The target is a HicA family toxin from a type II toxin-antitoxin system.

Target sequence: MKAISGKEFARILEKKGWKLIRVKGSHHIYMKEGNPARISVPIHGNKPLKKGLLRYFMKITRIKEEDLITKI

Starting minibinder sequence: NIKKKYFKKFLKLFLKEKKKVKKKKDYLPKEEIEFEIDIIDQGISYAKHILEEGGYEDFIEWLKEEGFSKEFIKEFKRTYKEFEKEAAQ

A model of the two together, with the target as the first chain:
């Protein structure tokens, strides 16, 4: 699995229709209409998300590893 | 089944924390209360995930980083150990 920062994952969330609803400290909280989940993404510059947390986020948002690869 | 039994135990721990947060309504701004509740709700969902998929060590670190008390983390660890013992039988 590719190492992804909270900042990078937040960009992917936005592309997938998740909306930022709250920011508190380093935590950026996302919601998507029709999904009951609230996703609190820790953003610390370019620090990678822990892999367990990333796997959890991917499961509840249905974001796949192929979606983590951004083509220019 | 065992995973369902232990998810119910974890849920009780998290709901107890949620009650404590709701009692803070008179002392904290609304947005801080909503944030703490969002974190607890994420914890409930994440705990369900680790019962199904693993990732216990990263979850414990997440609890610490999000500011869950030492007492809460001890109770969670104790309950998870019970799950591991029963699941191994």
């Amino acid at each position: 699995m590719k190492a992804i920062s909270g900042k990078e994952f937040a960009r992917i969330l936005e592309k997938k229709g998740w909306k930022l609803i709250r920011v508190k400290g380093s935590h950026h909280i996302y919601m998507k209409e029709g999904n009951p989940a609230r996703i609190s993404v820790p953003i610390h510059g370019n620090k990678p998300l822990k892999k367990g947390l990333l796997r959890y986020f991917m499961k509840i948002t249905r974001i796949k590893e192929e979606d983590l690869i951004t083509k220019i | 089944n065992i995973k369902k039994k232990y998810f119910k135990k974890f849920l009780k721990l998290f709901l107890k924390e949620k009650k404590k947060v709701k009692k803070k309504k008179d002392y904290l701004p609304k947005e801080e209360i909503e944030f703490e509740i969002d974190i607890i709700d994420q914890g409930i969902s994440y705990a369900k995930h680790i019962l199904e998929e693993g990732g216990y060590e990263d979850f414990i670190e997440w609890l610490k980083e999000e500011g869950f008390s030492k007492e809460f983390i001890k109770e969670f660890k104790r309950t998870y150990k019970e799950f591991e013992k029963e699941a191994a039988q």

All structures and binding effects described here were predicted by computation, and none was measured in a laboratory.

The first design carried the binder mutations Y27I and E34D, and predicted binding was essentially unchanged. Loop position 27 made no lasting target contact with either side chain. In helix 2, the shorter D34 gave up a salt bridge to the target's R22, suggesting that this bridge was dispensable. The starting sequence was kept.

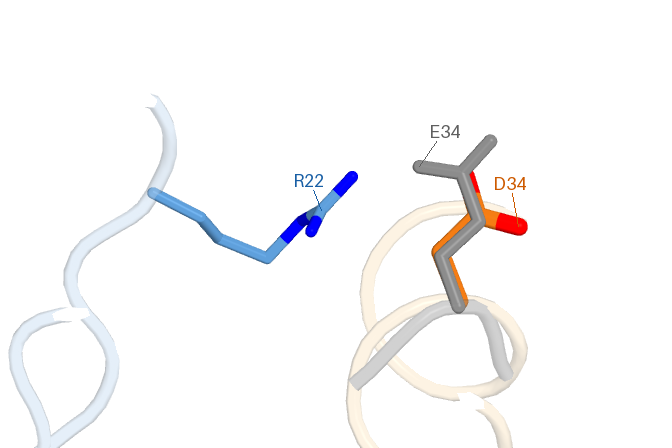
E34D beside the target's R22, with the old side chain in gray, the new one in orange and target residues in blue. Dashes in these pictures mark polar contacts in a single prediction; the description keeps to bonds found in a majority of the models.

E31K with D38S was strongly disfavored by the calculation. In helix 2, E31 had made no steady contact, whereas D38 had formed salt bridges with the target's R22 and R38. Losing that negative charge was a plausible cause, but the mutant could not be placed reliably on the target, so its contacts remained unknown.

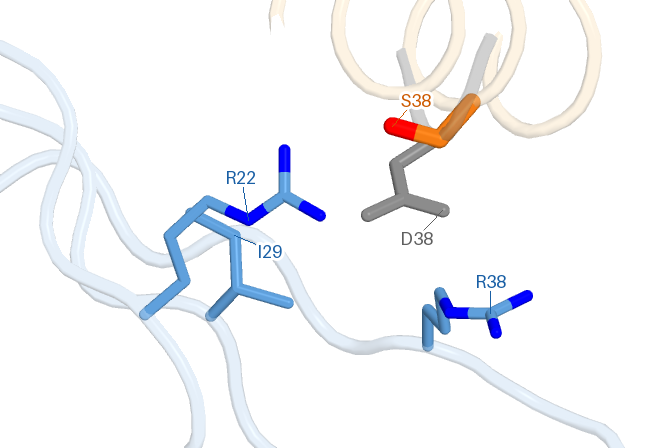
D38S with the target's R22, I29 and R38.

E32D and H49F, both in helix 2, made predicted binding stronger. D32 preserved the salt bridge to the target's K24. Where H49 had rested against only the target's Y56, F49 also reached R55 and K59 on the same target helix. Broader nonpolar contact probably helped, although the mutations were not tested separately. Both were carried forward in the best design so far.

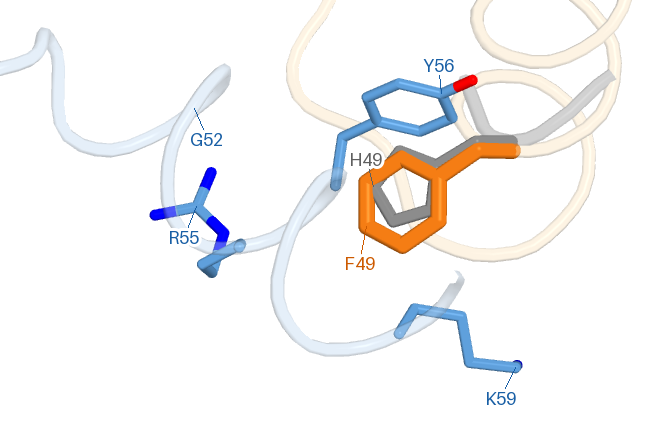
H49F with the target's G52, R55, Y56 and K59.

Adding F35D and D58Y made the design far less likely to bind, by the model. F35 had lain across the target's strand residues R22, K24, H27 and I29, but aspartate reached only K24. In helix 3, Y58 gained contact with the target's K51 but lost a hydrogen bond to its G52 backbone. The binder's E34 and D38 also lost salt bridges, to the target's R22 and R38 respectively. Either mutation could have been responsible, and neither was kept.

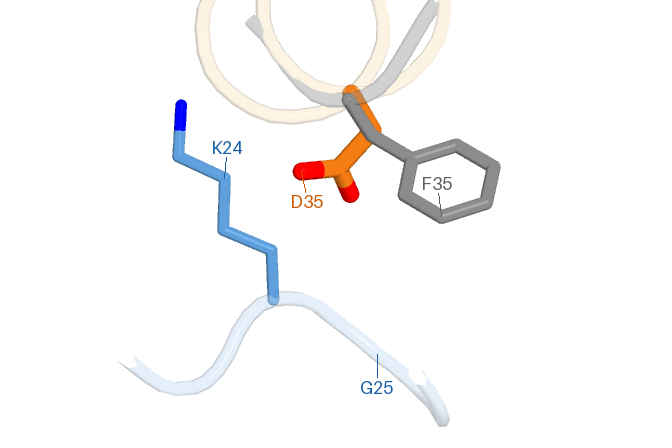
F35D near the target's K24 and G25, with the old binder laid onto the new pose.

The calculation was indifferent to E65Y and E66N in helix 3. Y65 exchanged a salt bridge to the target's K50 for hydrogen bonds to its S26 and H44 and contact with its H27 and P42. N66 still hydrogen-bonded to the target's H27 but no longer packed against it. Gains and losses may have cancelled, and the pair was set aside.

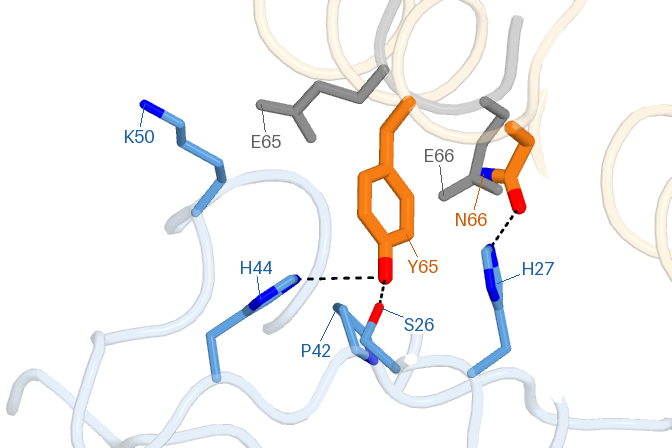
E65Y and E66N among the target's S26, H27, P42, H44 and K50.

Combining E34D with Q42L gave much weaker predicted binding. D34 again fell short of bridging to the target's R22, a loss tolerated earlier, which pointed to Q42L in helix 2. Leucine still touched the target's S40 and Y56, but lacked the amide with which glutamine had hydrogen-bonded to the S40 backbone.

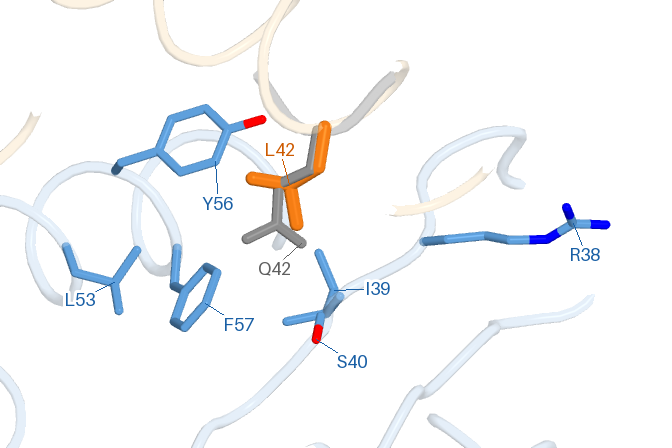
Q42L with the target's R38, I39, S40, L53, Y56 and F57.

S45G with G55F was favored by the calculation. In a binder loop, G55 had only grazed the target's R55, whereas F55 lay against its K51, G52 and R55. This added packing may have outweighed the loss of S45's hydrogen bond to the target's Y56 and of the binder's E53 salt bridge to the target's K59. The binder's Q42 also shifted its packing from the target's Y56 to F57. This became the best design so far.

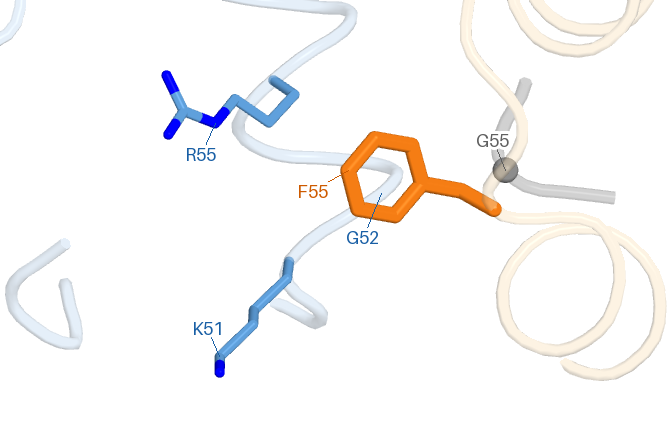
G55F with the target's K51, G52 and R55.

On that background, Q42D and Y46F left the design much less likely to bind, by the model. The shorter D42 lost the hydrogen bond to the target's S40 backbone. F46, also in helix 2, kept tyrosine's contacts with the target's G52, L53 and Y56, but had no hydroxyl to bond to the L53 backbone. This design alone could not separate the two losses.

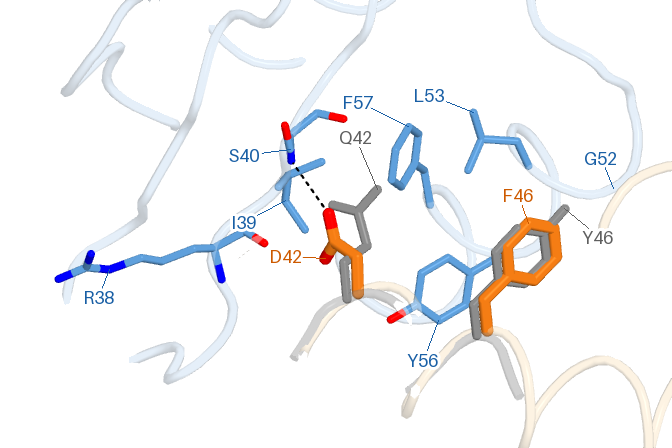
Q42D and Y46F with target residues including S40, G52, L53 and Y56.

Pairing Y46F with E34D left predicted binding about level with the best design so far. The hydrogen bond to the target's L53 and E34's bridge to the target's R22 both disappeared, while the ring at 46 held its contacts. By inference, Q42D had caused most of the preceding drop.

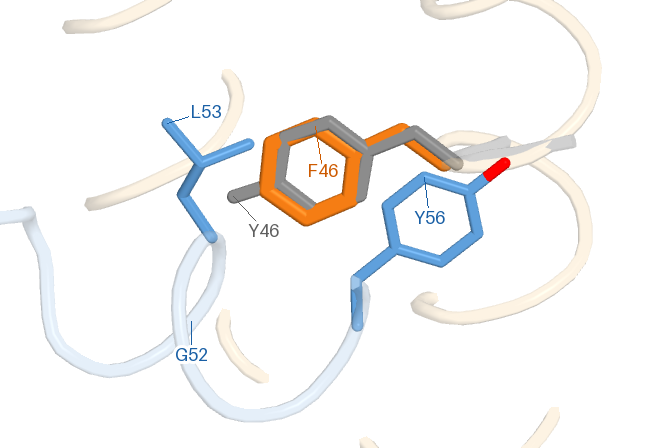
Y46F with the target's G52, L53 and Y56.

L28K with Y46F was neither favored nor disfavored. Loop position 28 had no stable target contact before or after, and F46 again sat against the target's G52, L53 and Y56. The hydroxyl appeared optional, but removing it brought no gain, so Y46 stayed.

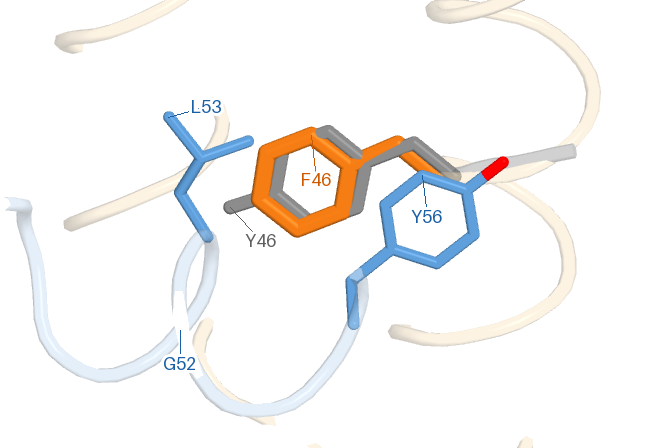
Y46F beside G52, L53 and Y56 of the target.

With F35L and E66T, predicted binding became far weaker. L35 touched the target's R22, K24 and I29 but not H27, and T66 lost glutamate's hydrogen bond to that same histidine. The binder's D38 also lost its bridge to the target's R22. A looser hold on the target's strands was a likely explanation, with each mutation's share unresolved.

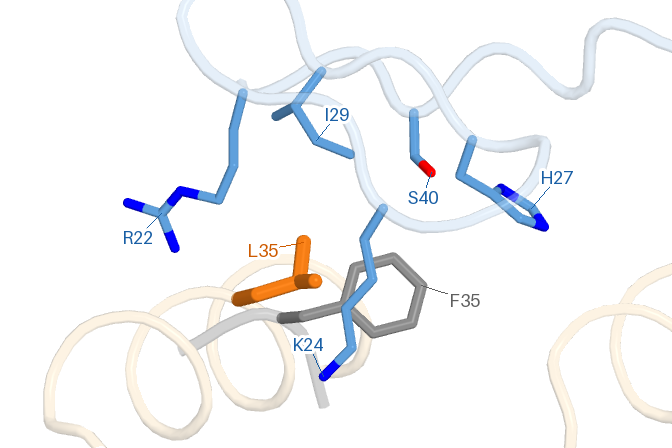
F35L with the target's R22, K24, H27, I29 and S40.

Q42V, together with the reversal F55G, was heavily disfavored by the calculation. V42 leaned on the target's R38 instead of bonding to its S40 backbone, and G55 gave up the loop's contacts with the target's K51, G52 and R55. Both may have contributed, but every replacement of Q42 had now lost the same hydrogen bond and accompanied a large drop.

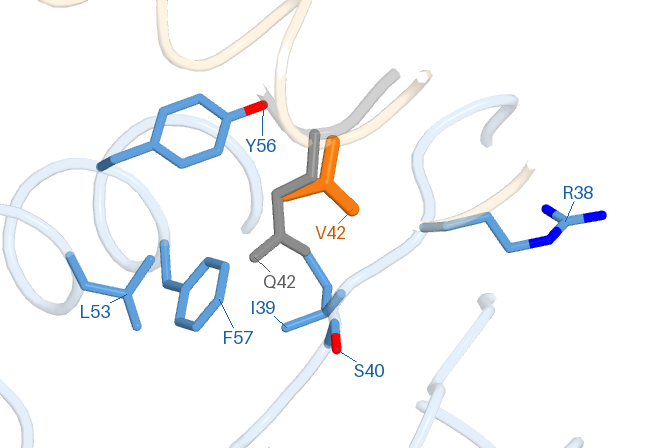
Q42V with the target's R38, I39, S40, L53, Y56 and F57.

A design with D38L and E66W was far less likely to bind, by the model. L38 touched the target's I29 and R38 but could not form aspartate's salt bridges. W66 stayed against the target's H27 without the hydrogen bond, and the binder's E65 lost its bridge to the target's K50. Nonpolar contact seemed a poor substitute for these polar pairings.

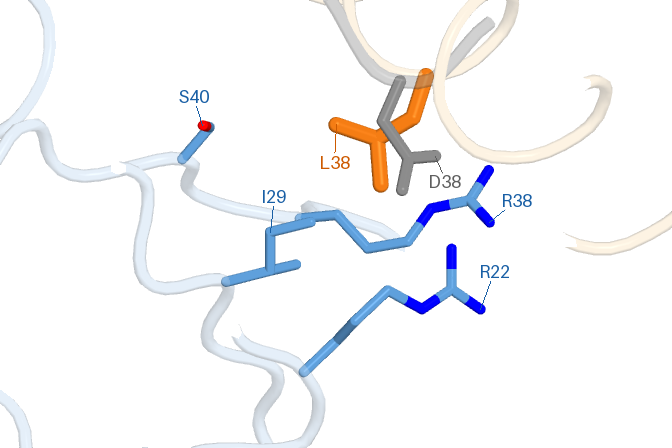
D38L with the target's R22, I29, R38 and S40.

F35W and E61Q weakened predicted binding. Position 61, in helix 3, only brushed the target's K50 in either form, making W35 the likelier cause. Its larger ring kept contact with the target's K24 and H27 but lost I29, suggesting a poorer fit. The bridge from the binder's E65 to the target's K50 was also absent.

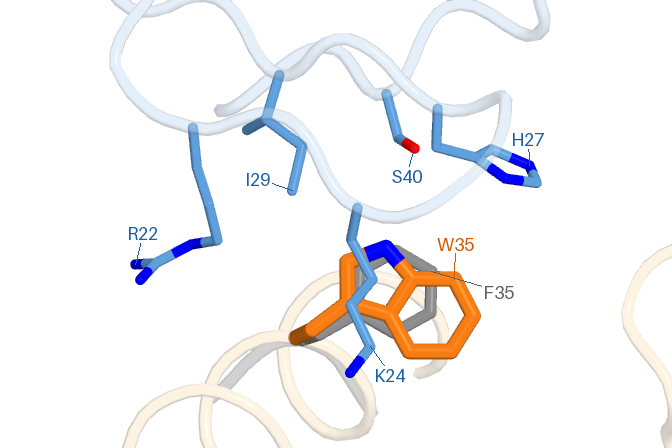
F35W with the target's R22, K24, H27, I29 and S40.

The double reversal F49H and F55G was disfavored by the calculation. H49 reached only the target's Y56, and G55 made no lasting contact. The binder's E53 regained its bridge to the target's K59, while E65 lost its own to the target's K50. Because the binder retained D32 and G45, the comparison supported the phenylalanines as a pair, without ranking them.

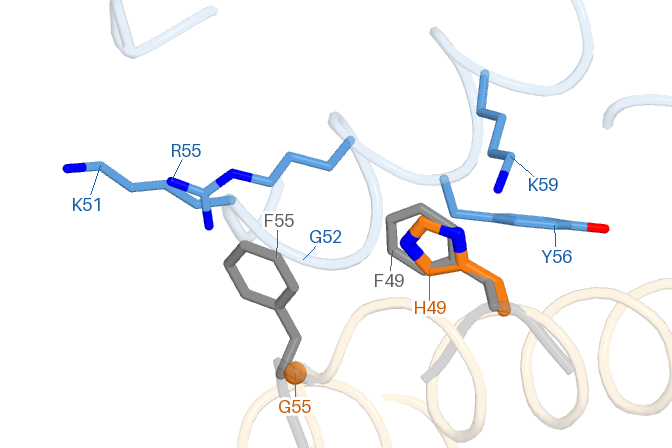
F49H and F55G with the target's K51, G52, R55, Y56 and K59.

D32L with Y46L also gave weaker predicted binding. L32 touched the target's K24 without a salt bridge. L46 kept contact with the target's L53 and Y56 but lost G52 and the backbone hydrogen bond. Since Y46F had been tolerated, the missing ring at 46 or the missing charge at 32 probably mattered more than that bond.

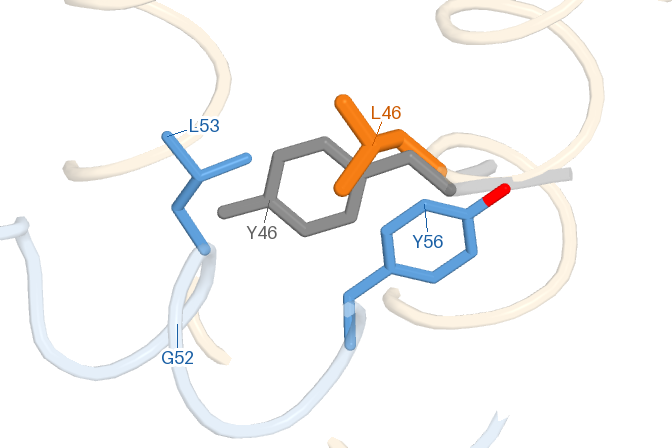
Y46L with the target's G52, L53 and Y56.

The best design overall carried E32D, S45G, H49F and G55F. By the model, it was far more likely to bind than the starting design, and its interface was predicted with confidence.

Final sequence: NIKKKYFKKFLKLFLKEKKKVKKKKDYLPKEDIEFEIDIIDQGIGYAKFILEEGFYEDFIEWLKEEGFSKEFIKEFKRTYKEFEKEAAQ

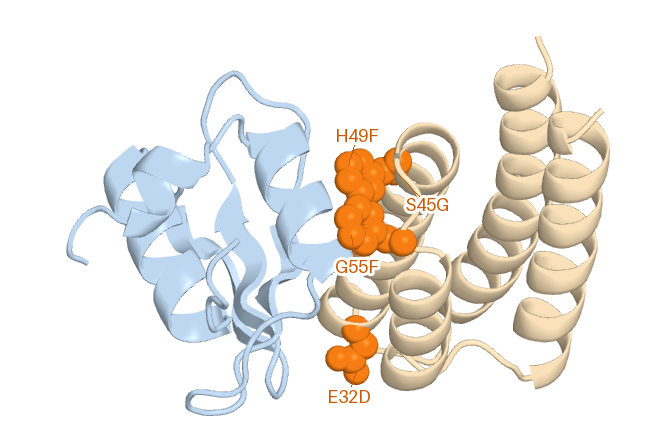
The final complex, with the target in pale blue, the binder in pale orange and side chains that differ from the start as orange spheres.

Against the target's positively charged strands, the predictions favored a binder with phenylalanine at 35 to cover the target's K24, H27 and I29, aspartate at 38 to pair with its R22 and R38, and glutamine at 42 to hydrogen-bond to its S40 backbone. Against the target's helix from K51 to K59, they favored aromatic rings: tyrosine or phenylalanine at binder position 46, and phenylalanines at 49 and 55. The best design also retained an acid at 32 and a hydrogen-bonding side chain at 66, along with D58 and W62, though their individual worth was not established.

The salt bridges of the binder's E34 and E65 and the hydroxyl of its Y46 appeared replaceable. Judging from paired mutations, the changes to avoid were removing the charge at 38, shortening or removing the polar side chain at 42, and putting a smaller or bulkier residue at 35.